An isoleucine sits at the centre of this site on an archaeal universal stress protein, within a greasy patch bordered by charged residues. A helical minibinder of 67 residues is modelled across it. Every structure and binding effect described here is predicted by computation, and none is measured at the bench.

Target: MSRFLVACDGSELSGKALEKAITMAREDDEIVVLYVIPQTLIEEFRGIIPEVTKAEAQDVVNKAADTVKARGRKAIVLVREGDIAKEIIHFAQELECSLILIGSRGMSKISTFALGSVAEQVAKNADRAVLIIK

Starting binder: MSESEKKLREIAKKYSKEESKEQIKKLLKLLEKRKKKEGESEEFKDFKDFILRLIERLKKIIKILEQ

In silico complex, binder last:
Amino acid sequence: MSRFLVACDGSELSGKALEKAITMAREDDEIVVLYVIPQTLIEEFRGIIPEVTKAEAQDVVNKAADTVKARGRKAIVLVREGDIAKEIIHFAQELECSLILIGSRGMSKISTFALGSVAEQVAKNADRAVLIIK
Amino acid sequence: MSESEKKLREIAKKYSKEESKEQIKKLLKLLEKRKKKEGESEEFKDFKDFILRLIERLKKIIKILEQ
């Protein structure tokens, strides 16, 4: 049994990452669907925007989980708030995932001056295999 | 009603129609600022898609509050 972590944000590339994880997985493997709400979004917007973003995030992971289950795989869903790259790396370690799958682009650019894309930060700092979908 | 719609109705109870409209204006302003900085890049298109999805949910909240 292996676990693959897929970072999802509702984008087309994250959907391709999910599809890749499903096709690589064996029947007893588990797919972790993680949506990270950027802490910068929560800090820049207060009140209704964080709540609406949470609703969006939950819809995204639920739809992804339905797709995983329809393809005969087990799904674990997580919605987190924080630094996107750090949360991805943390939960890949926490859940002992053997592979991280992410799109080369996503919503990581809500604000900010960061070190580059989320994909670049994860590839640079993760201690396990990272598959980046272009 | 769907689980998503139930969540939006719960959110609508906490906020005014005017707050929702103000947040749409802020999101549109953010789109314009980012477009000027990045143009029509693929990164901007991904950002635009995300922001437009948030705006659609805010519009649904406004519609709920107008009933």

That isoleucine is the target's Ile48. Mutations are always in the binder, and each candidate is built from and compared with the working design, initially the starting sequence.

The first candidate is Glu38→Asp/Phe50→His. Glu38 grazes target Lys109, while Phe50, in the third helix, lies against target Leu41, Met107 and Ile110. It is inferior by the score. Asp38 has no lasting contact, and His50 only skims target Tyr35 and Leu41. A smaller, polar ring probably fills this hydrophobic spot less well.

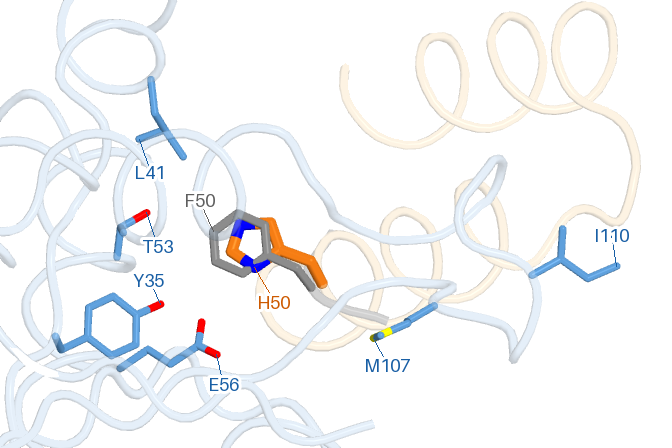
Phe50→His near target Leu41, Met107 and Ile110, with the old side chain gray, the new one orange and target residues blue. Dashes in these pictures mark polar contacts in a single prediction; the text goes by what most predictions agree on, which may be fewer bonds.

Glu42→Asn/Leu58→Tyr changes a glutamate paired with target Arg105 and a leucine resting on target Ile48 and Ile49. By the score it is far inferior, and no reliable placement emerges. A lost charge pair or crowding by the tyrosine could be responsible.

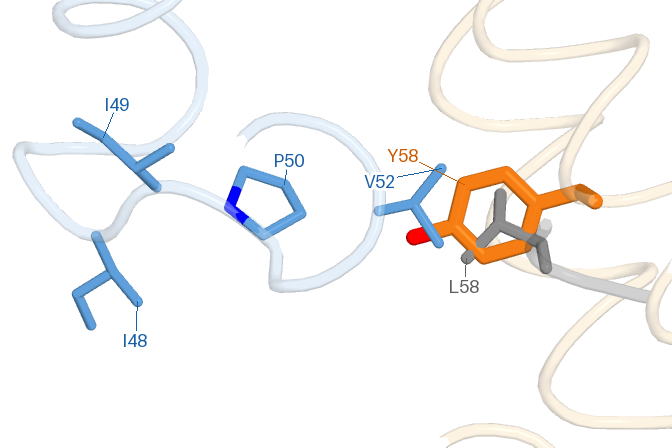
Leu58→Tyr beside target Ile48, Ile49 and Val52.

In Arg34→Phe/Leu54→Val, the original arginine hydrogen-bonds to the backbone of target Lys109 and Ile110, and the leucine covers target Val52 and Thr53. The result is inferior by the score. Phe34 finds target Phe113 and Leu115, but Val54 hardly reaches its neighbours. The new aromatic contact may not compensate for looser central packing.

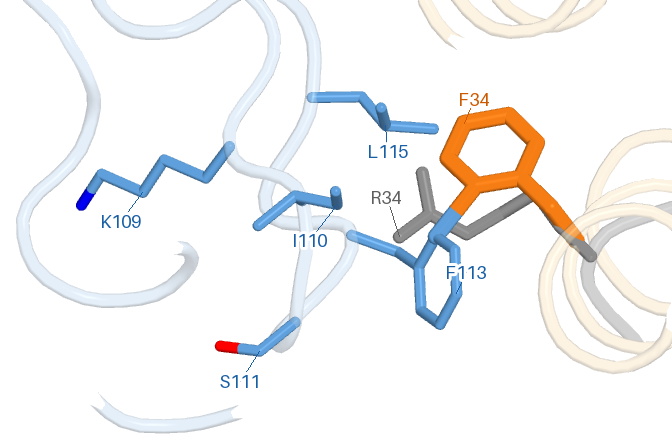
Arg34→Phe among target Lys109, Ile110, Phe113 and Leu115.

Next comes Tyr15→Ile/Glu19→Asp/Leu30→Val/Glu43→Lys. Tyr15, in a binder loop, lies over target Gly47, Ile48 and Glu51, hydrogen-bonding to the glycine backbone and the glutamate. Glu19 brushes the same patch, Leu30 meets target Phe45, and Glu43 meets target Arg105. This candidate is far inferior by the score and cannot be placed with confidence. Isoleucine lacks the tyrosine's hydroxyl and Lys43 might repel the arginine, but the effects are inseparable.

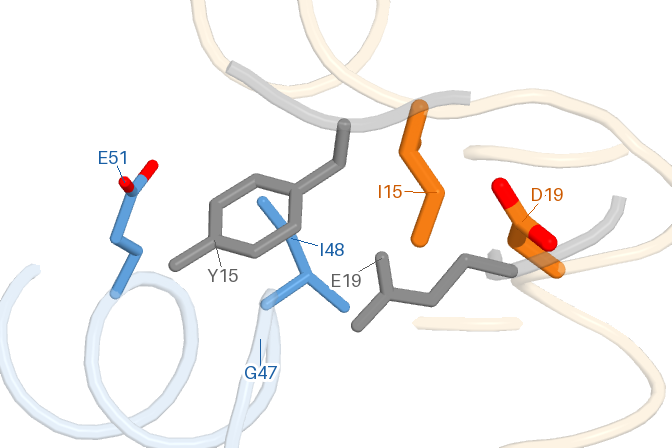
Tyr15→Ile/Glu19→Asp near target Gly47, Ile48 and Glu51.

Leu27→Pro/Ile51→Val alters a second-helix leucine touching target Phe45 and Ile49, and an isoleucine grazing target Ile110. The score marks it as inferior. Pro27 keeps both partners, while Val51 loses touch and a few contacts shift elsewhere. Proline lacks a backbone hydrogen-bond donor and may strain the helix.

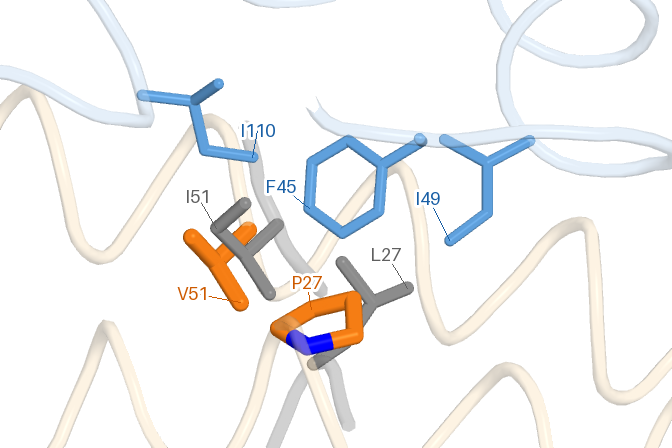
Leu27→Pro/Ile51→Val with target Phe45, Ile49 and Ile110.

Tyr15→Met/Arg57→Met replaces the loop tyrosine and an arginine that leans on target Val52 and forms salt bridges with target Glu56 and Asp59. It proves far inferior by the score. Met15 retains only target Ile48, and Met57 lies against target Val52 and Glu56 without salt bridges. Binder Leu58 and Ile61 also leave target Ile48, so losing the tyrosine's hydrogen bonds may loosen this whole end.

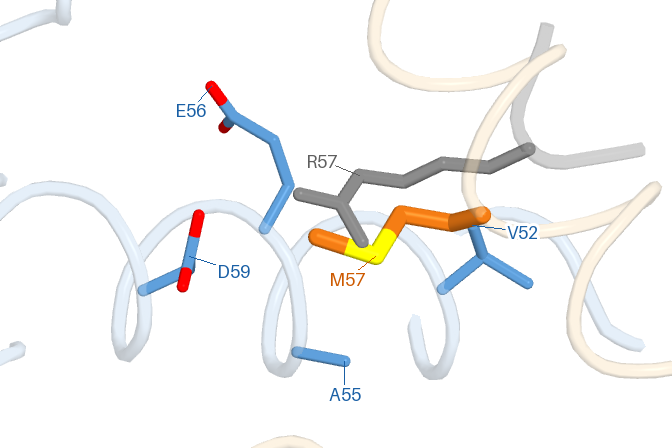
Arg57→Met facing target Val52, Glu56 and Asp59.

With Ile11→Leu/Leu27→Ala, the starting contacts are target Ile48, Glu51 and Val52 for Ile11, and target Phe45 and Ile49 for Leu27. Here the candidate is far inferior by the score. Leu11 misses Ile48, Ala27 misses Ile49, and binder Tyr15 loses its bond to target Gly47. Uncovering both isoleucines probably outweighs the new contacts at the edges.

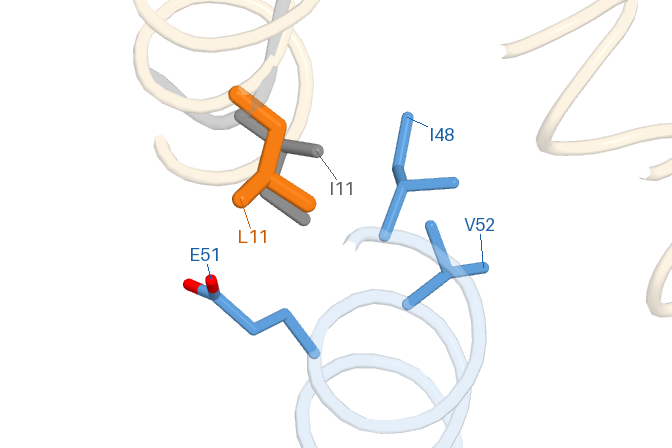
Ile11→Leu beside target Ile48, Glu51 and Val52.

Tyr15→Asn/Leu27→Tyr changes the ring over target Gly47, Ile48 and Glu51, along with the leucine on target Phe45 and Ile49. The pair is far inferior by the score, with no trustworthy docking. Asparagine may be too short to stand in for tyrosine, and Tyr27 too bulky for its space.

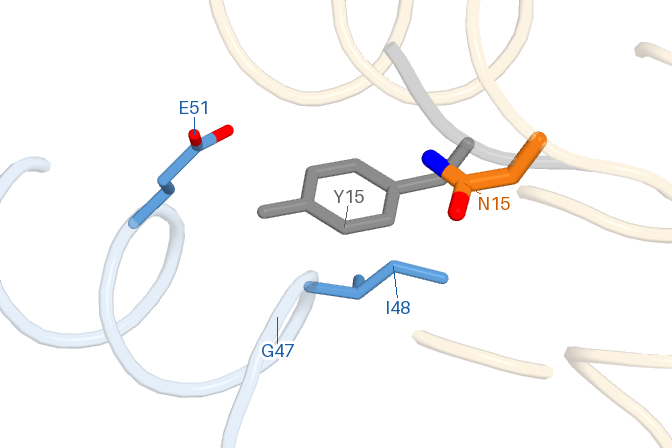
Tyr15→Asn near target Gly47, Ile48 and Glu51.

Ser20→Thr/Lys37→Glu involves a serine just brushing target Ile48 and a lysine with no regular partner. It is superior by the score and becomes the working design. Thr20 now rests against Ile48, plausibly through its added methyl group. Glu37 stays clear of the target, though its charge could contribute.

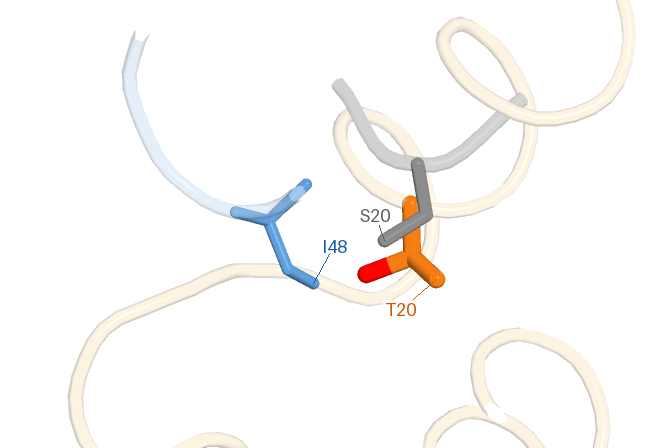
Ser20→Thr next to target Ile48.

Thr20→Ser/Glu37→Gln/Phe47→Arg/Arg57→Ile changes the threonine on target Ile48, the free glutamate, a phenylalanine on target Ile110 and the arginine bridging target Glu56 and Asp59. The score finds it far inferior, and its position is uncertain. Pushing a charge against Ile110 is one plausible cause among several.

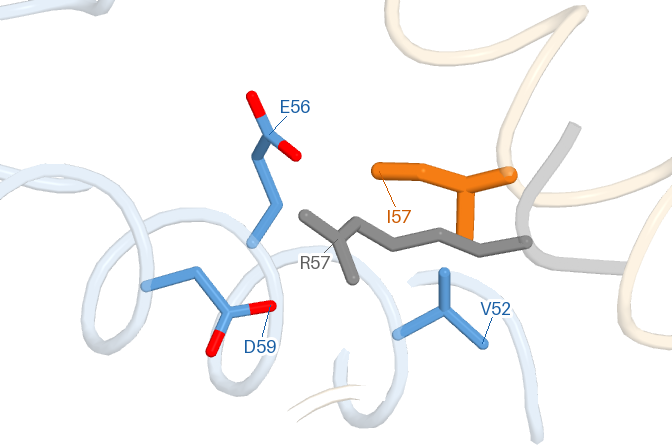
Arg57→Ile, overlaid on the earlier design's pose, with target Val52, Glu56 and Asp59.

In Glu19→Lys/Arg34→Thr, the glutamate now has no persistent contact, and the arginine lies against target Ile110 and Ser111. This one is superior by the score, and both mutations carry forward. Lys19 remains free and Thr34 keeps Ile110. Binder Leu30 gains target Thr112, while binder Glu38 meets Ile110 and hydrogen-bonds to Ser111. The shorter side chain may let this target loop settle closer.

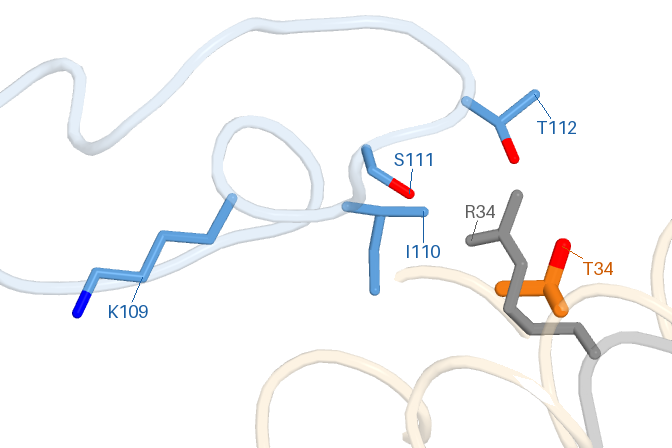
Arg34→Thr along target Ile110, Ser111 and Thr112.

Glu56→Lys/Arg57→His/Leu58→Ser/Lys60→Glu rewrites part of the third helix. Binder Glu56 and Lys60 lack regular partners, Arg57 bridges target Glu56 and Asp59, and Leu58 covers target Ile48 and Val52. By the score the candidate is far inferior. His57 hydrogen-bonds to target Glu56, but Ser58 scarcely reaches Val52 and leaves Ile48. That hydrophobic gap is a likely cost.

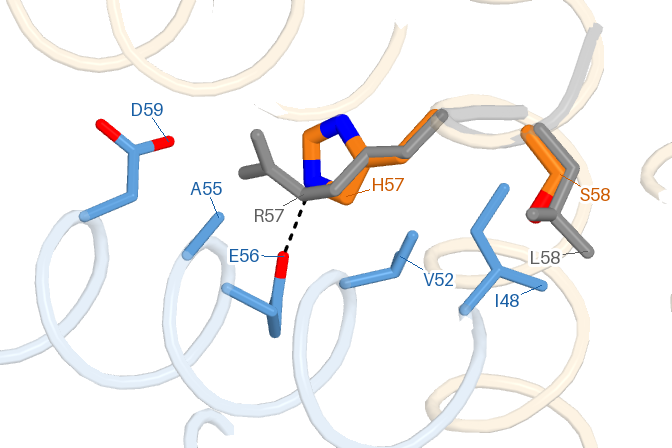
Arg57→His/Leu58→Ser opposite target Ile48, Val52, Glu56 and Asp59.

Glu38→Ile/Arg57→Leu replaces the glutamate bonded to target Ser111 and the arginine paired with target Glu56 and Asp59. It comes out far inferior by the score, without a dependable pose. Neither new side chain can make those polar bonds, and either loss could matter.

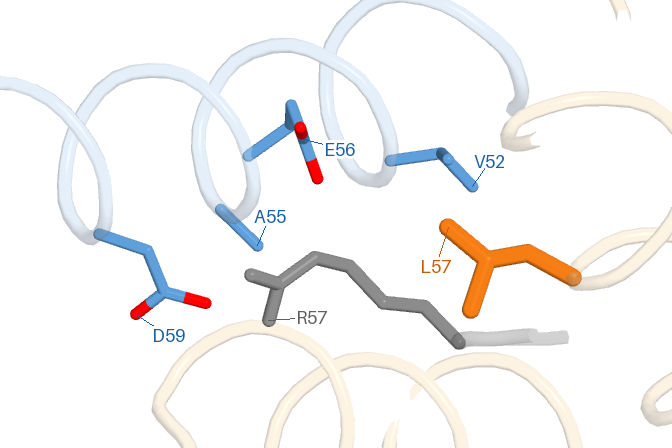
Arg57→Leu near target Val52, Glu56 and Asp59.

For Glu43→Ser/Asp46→Asn, the glutamate touches target Arg105 and pairs with target Lys109, and the aspartate sits against target Gly106. The outcome is inferior by the score. Ser43 only skims the loop, although Asn46 adds a hydrogen bond to the Gly106 backbone. Removing negative charge beside these basic residues probably costs more than that bond returns.

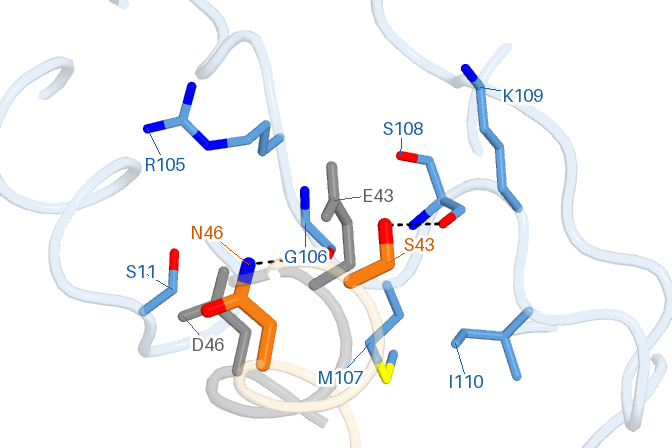
Glu43→Ser/Asp46→Asn beside target Arg105, Gly106 and Lys109.

Gln23→Arg/Leu27→Tyr/Glu42→Lys/Glu43→Gln changes a glutamine on target Ile48 and Ile49, the leucine on target Phe45 and Ile49, and the glutamates paired with target Arg105 and Lys109. The combination is far inferior by the score and yields no credible placement. Lys42 could repel Arg105, and the larger residues could crowd the hydrophobic patch.

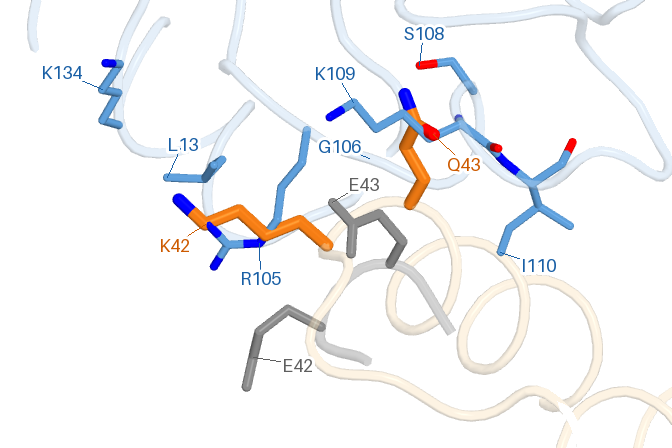
Glu42→Lys/Glu43→Gln, overlaid on the earlier design's pose, with target Arg105 and Lys109.

Then comes Ser4→Leu/Gln23→Gly/Arg57→Leu/Gln67→Glu. Ser4 hydrogen-bonds to target Asp59, Gln23 touches target Ile48 and Ile49, Arg57 bridges target Glu56 and Asp59, and Gln67 is free. The score rates it superior, making it the working design. Leu4 lies against target Ala55 and Asp59, Leu57 keeps target Val52 and Glu56, Gly23 hardly makes contact, and Glu67 stays free. Binder Lys7 reaches Ala55, and binder Arg53 picks up the Asp59 salt bridge, despite nearing target Lys63. Added packing and this substitute bridge may explain why Arg57 is dispensable here, which casts suspicion on Glu38→Ile in the earlier pairing.

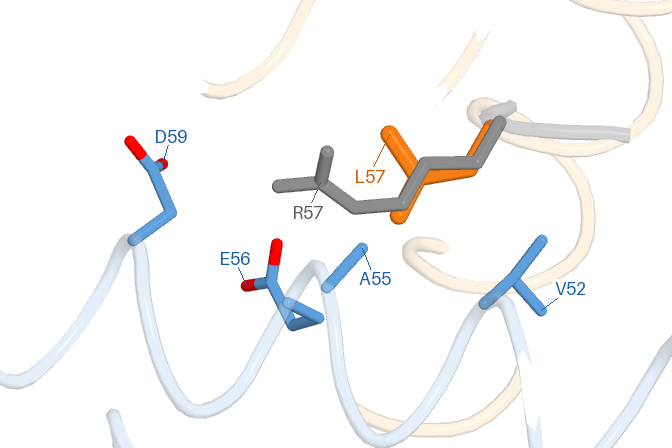
Arg57→Leu with target Val52, Ala55, Glu56 and Asp59.

Phe44→Leu/Leu58→Met alters a ring grazing target Ile110 and the leucine on target Ile48 and Val52. It is about level by the score and is not kept. Leu44 still grazes Ile110, and Met58 adds target Ile49, while binder Ile61 loses Ile48. The gain and loss may cancel.

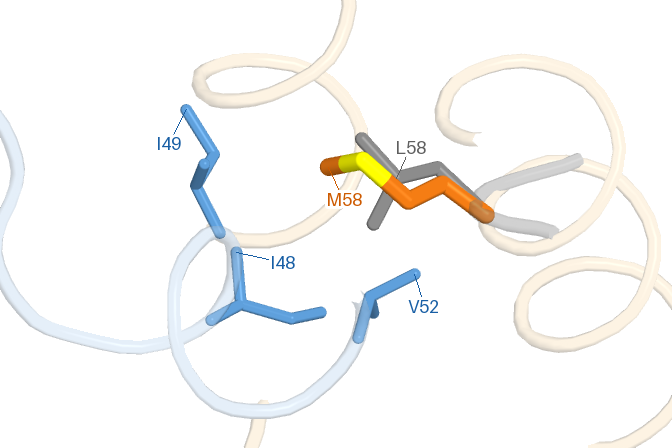
Leu58→Met against target Ile48, Ile49 and Val52.

Glu38→Ile/Leu57→Gly replaces a glutamate bonded to both backbone and side chain of target Ser111, and the leucine on target Val52 and Glu56. It is far inferior by the score, and the model cannot settle on a placement. Ile38 again cannot supply those hydrogen bonds, though glycine also removes packing and may weaken the helix.

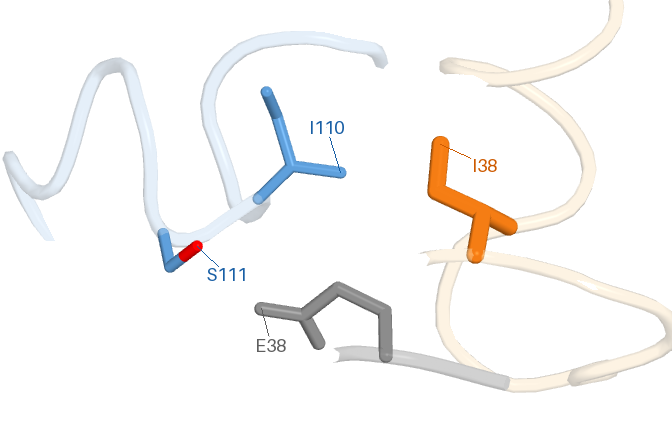
Glu38→Ile, overlaid on the earlier design's pose, with target Ile110 and Ser111.

The best design overall carries Ser4→Leu/Glu19→Lys/Ser20→Thr/Gln23→Gly/Arg34→Thr/Lys37→Glu/Arg57→Leu/Gln67→Glu. It is far superior to the start by the score, with a confidently predicted interface.

Final binder: MSELEKKLREIAKKYSKEKTKEGIKKLLKLLEKTKKEEGESEEFKDFKDFILRLIELLKKIIKILEE

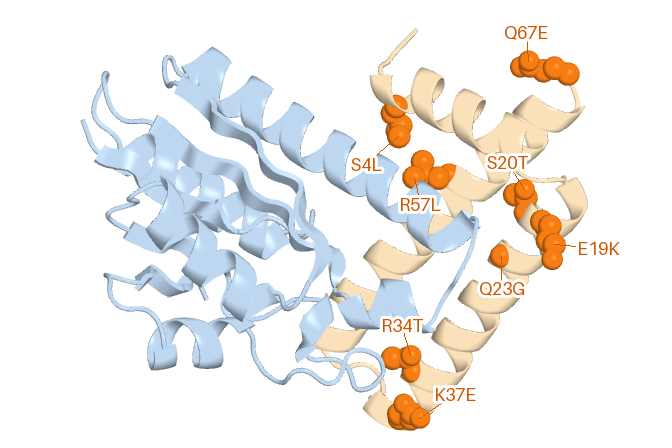
The final complex, with the target pale blue, the binder pale orange and side chains that differ from the start as orange spheres.

The predictions favor close hydrophobic cover of target Ile48, Ile49 and Val52, supplied by binder Ile11, Thr20, Leu27, Leu54, Leu57, Ile61 and leucine or methionine at 58. Binder Tyr15 adds a ring and a hydrogen bond to target Gly47. Binder Phe47 and Phe50 suit the second greasy patch, around target Leu41, Met107 and Ile110, and Leu4 suits the edge at target Ala55.

Around these patches, the predictions favor matched polar groups: binder Glu42 and Glu43 for target Arg105 and Lys109, a compact Thr34 with Glu38 for the target's Ser111 loop, Lys14 for target Glu51, and Arg53 for target Glu56 and Asp59. Because mutations came in groups, each preference is an inference. The changes to avoid appear to be replacing binder Tyr15, shrinking the central hydrophobic side chains, putting tyrosine at 27 or 58, adding proline within a helix, and removing the acids at 38, 42 and 43.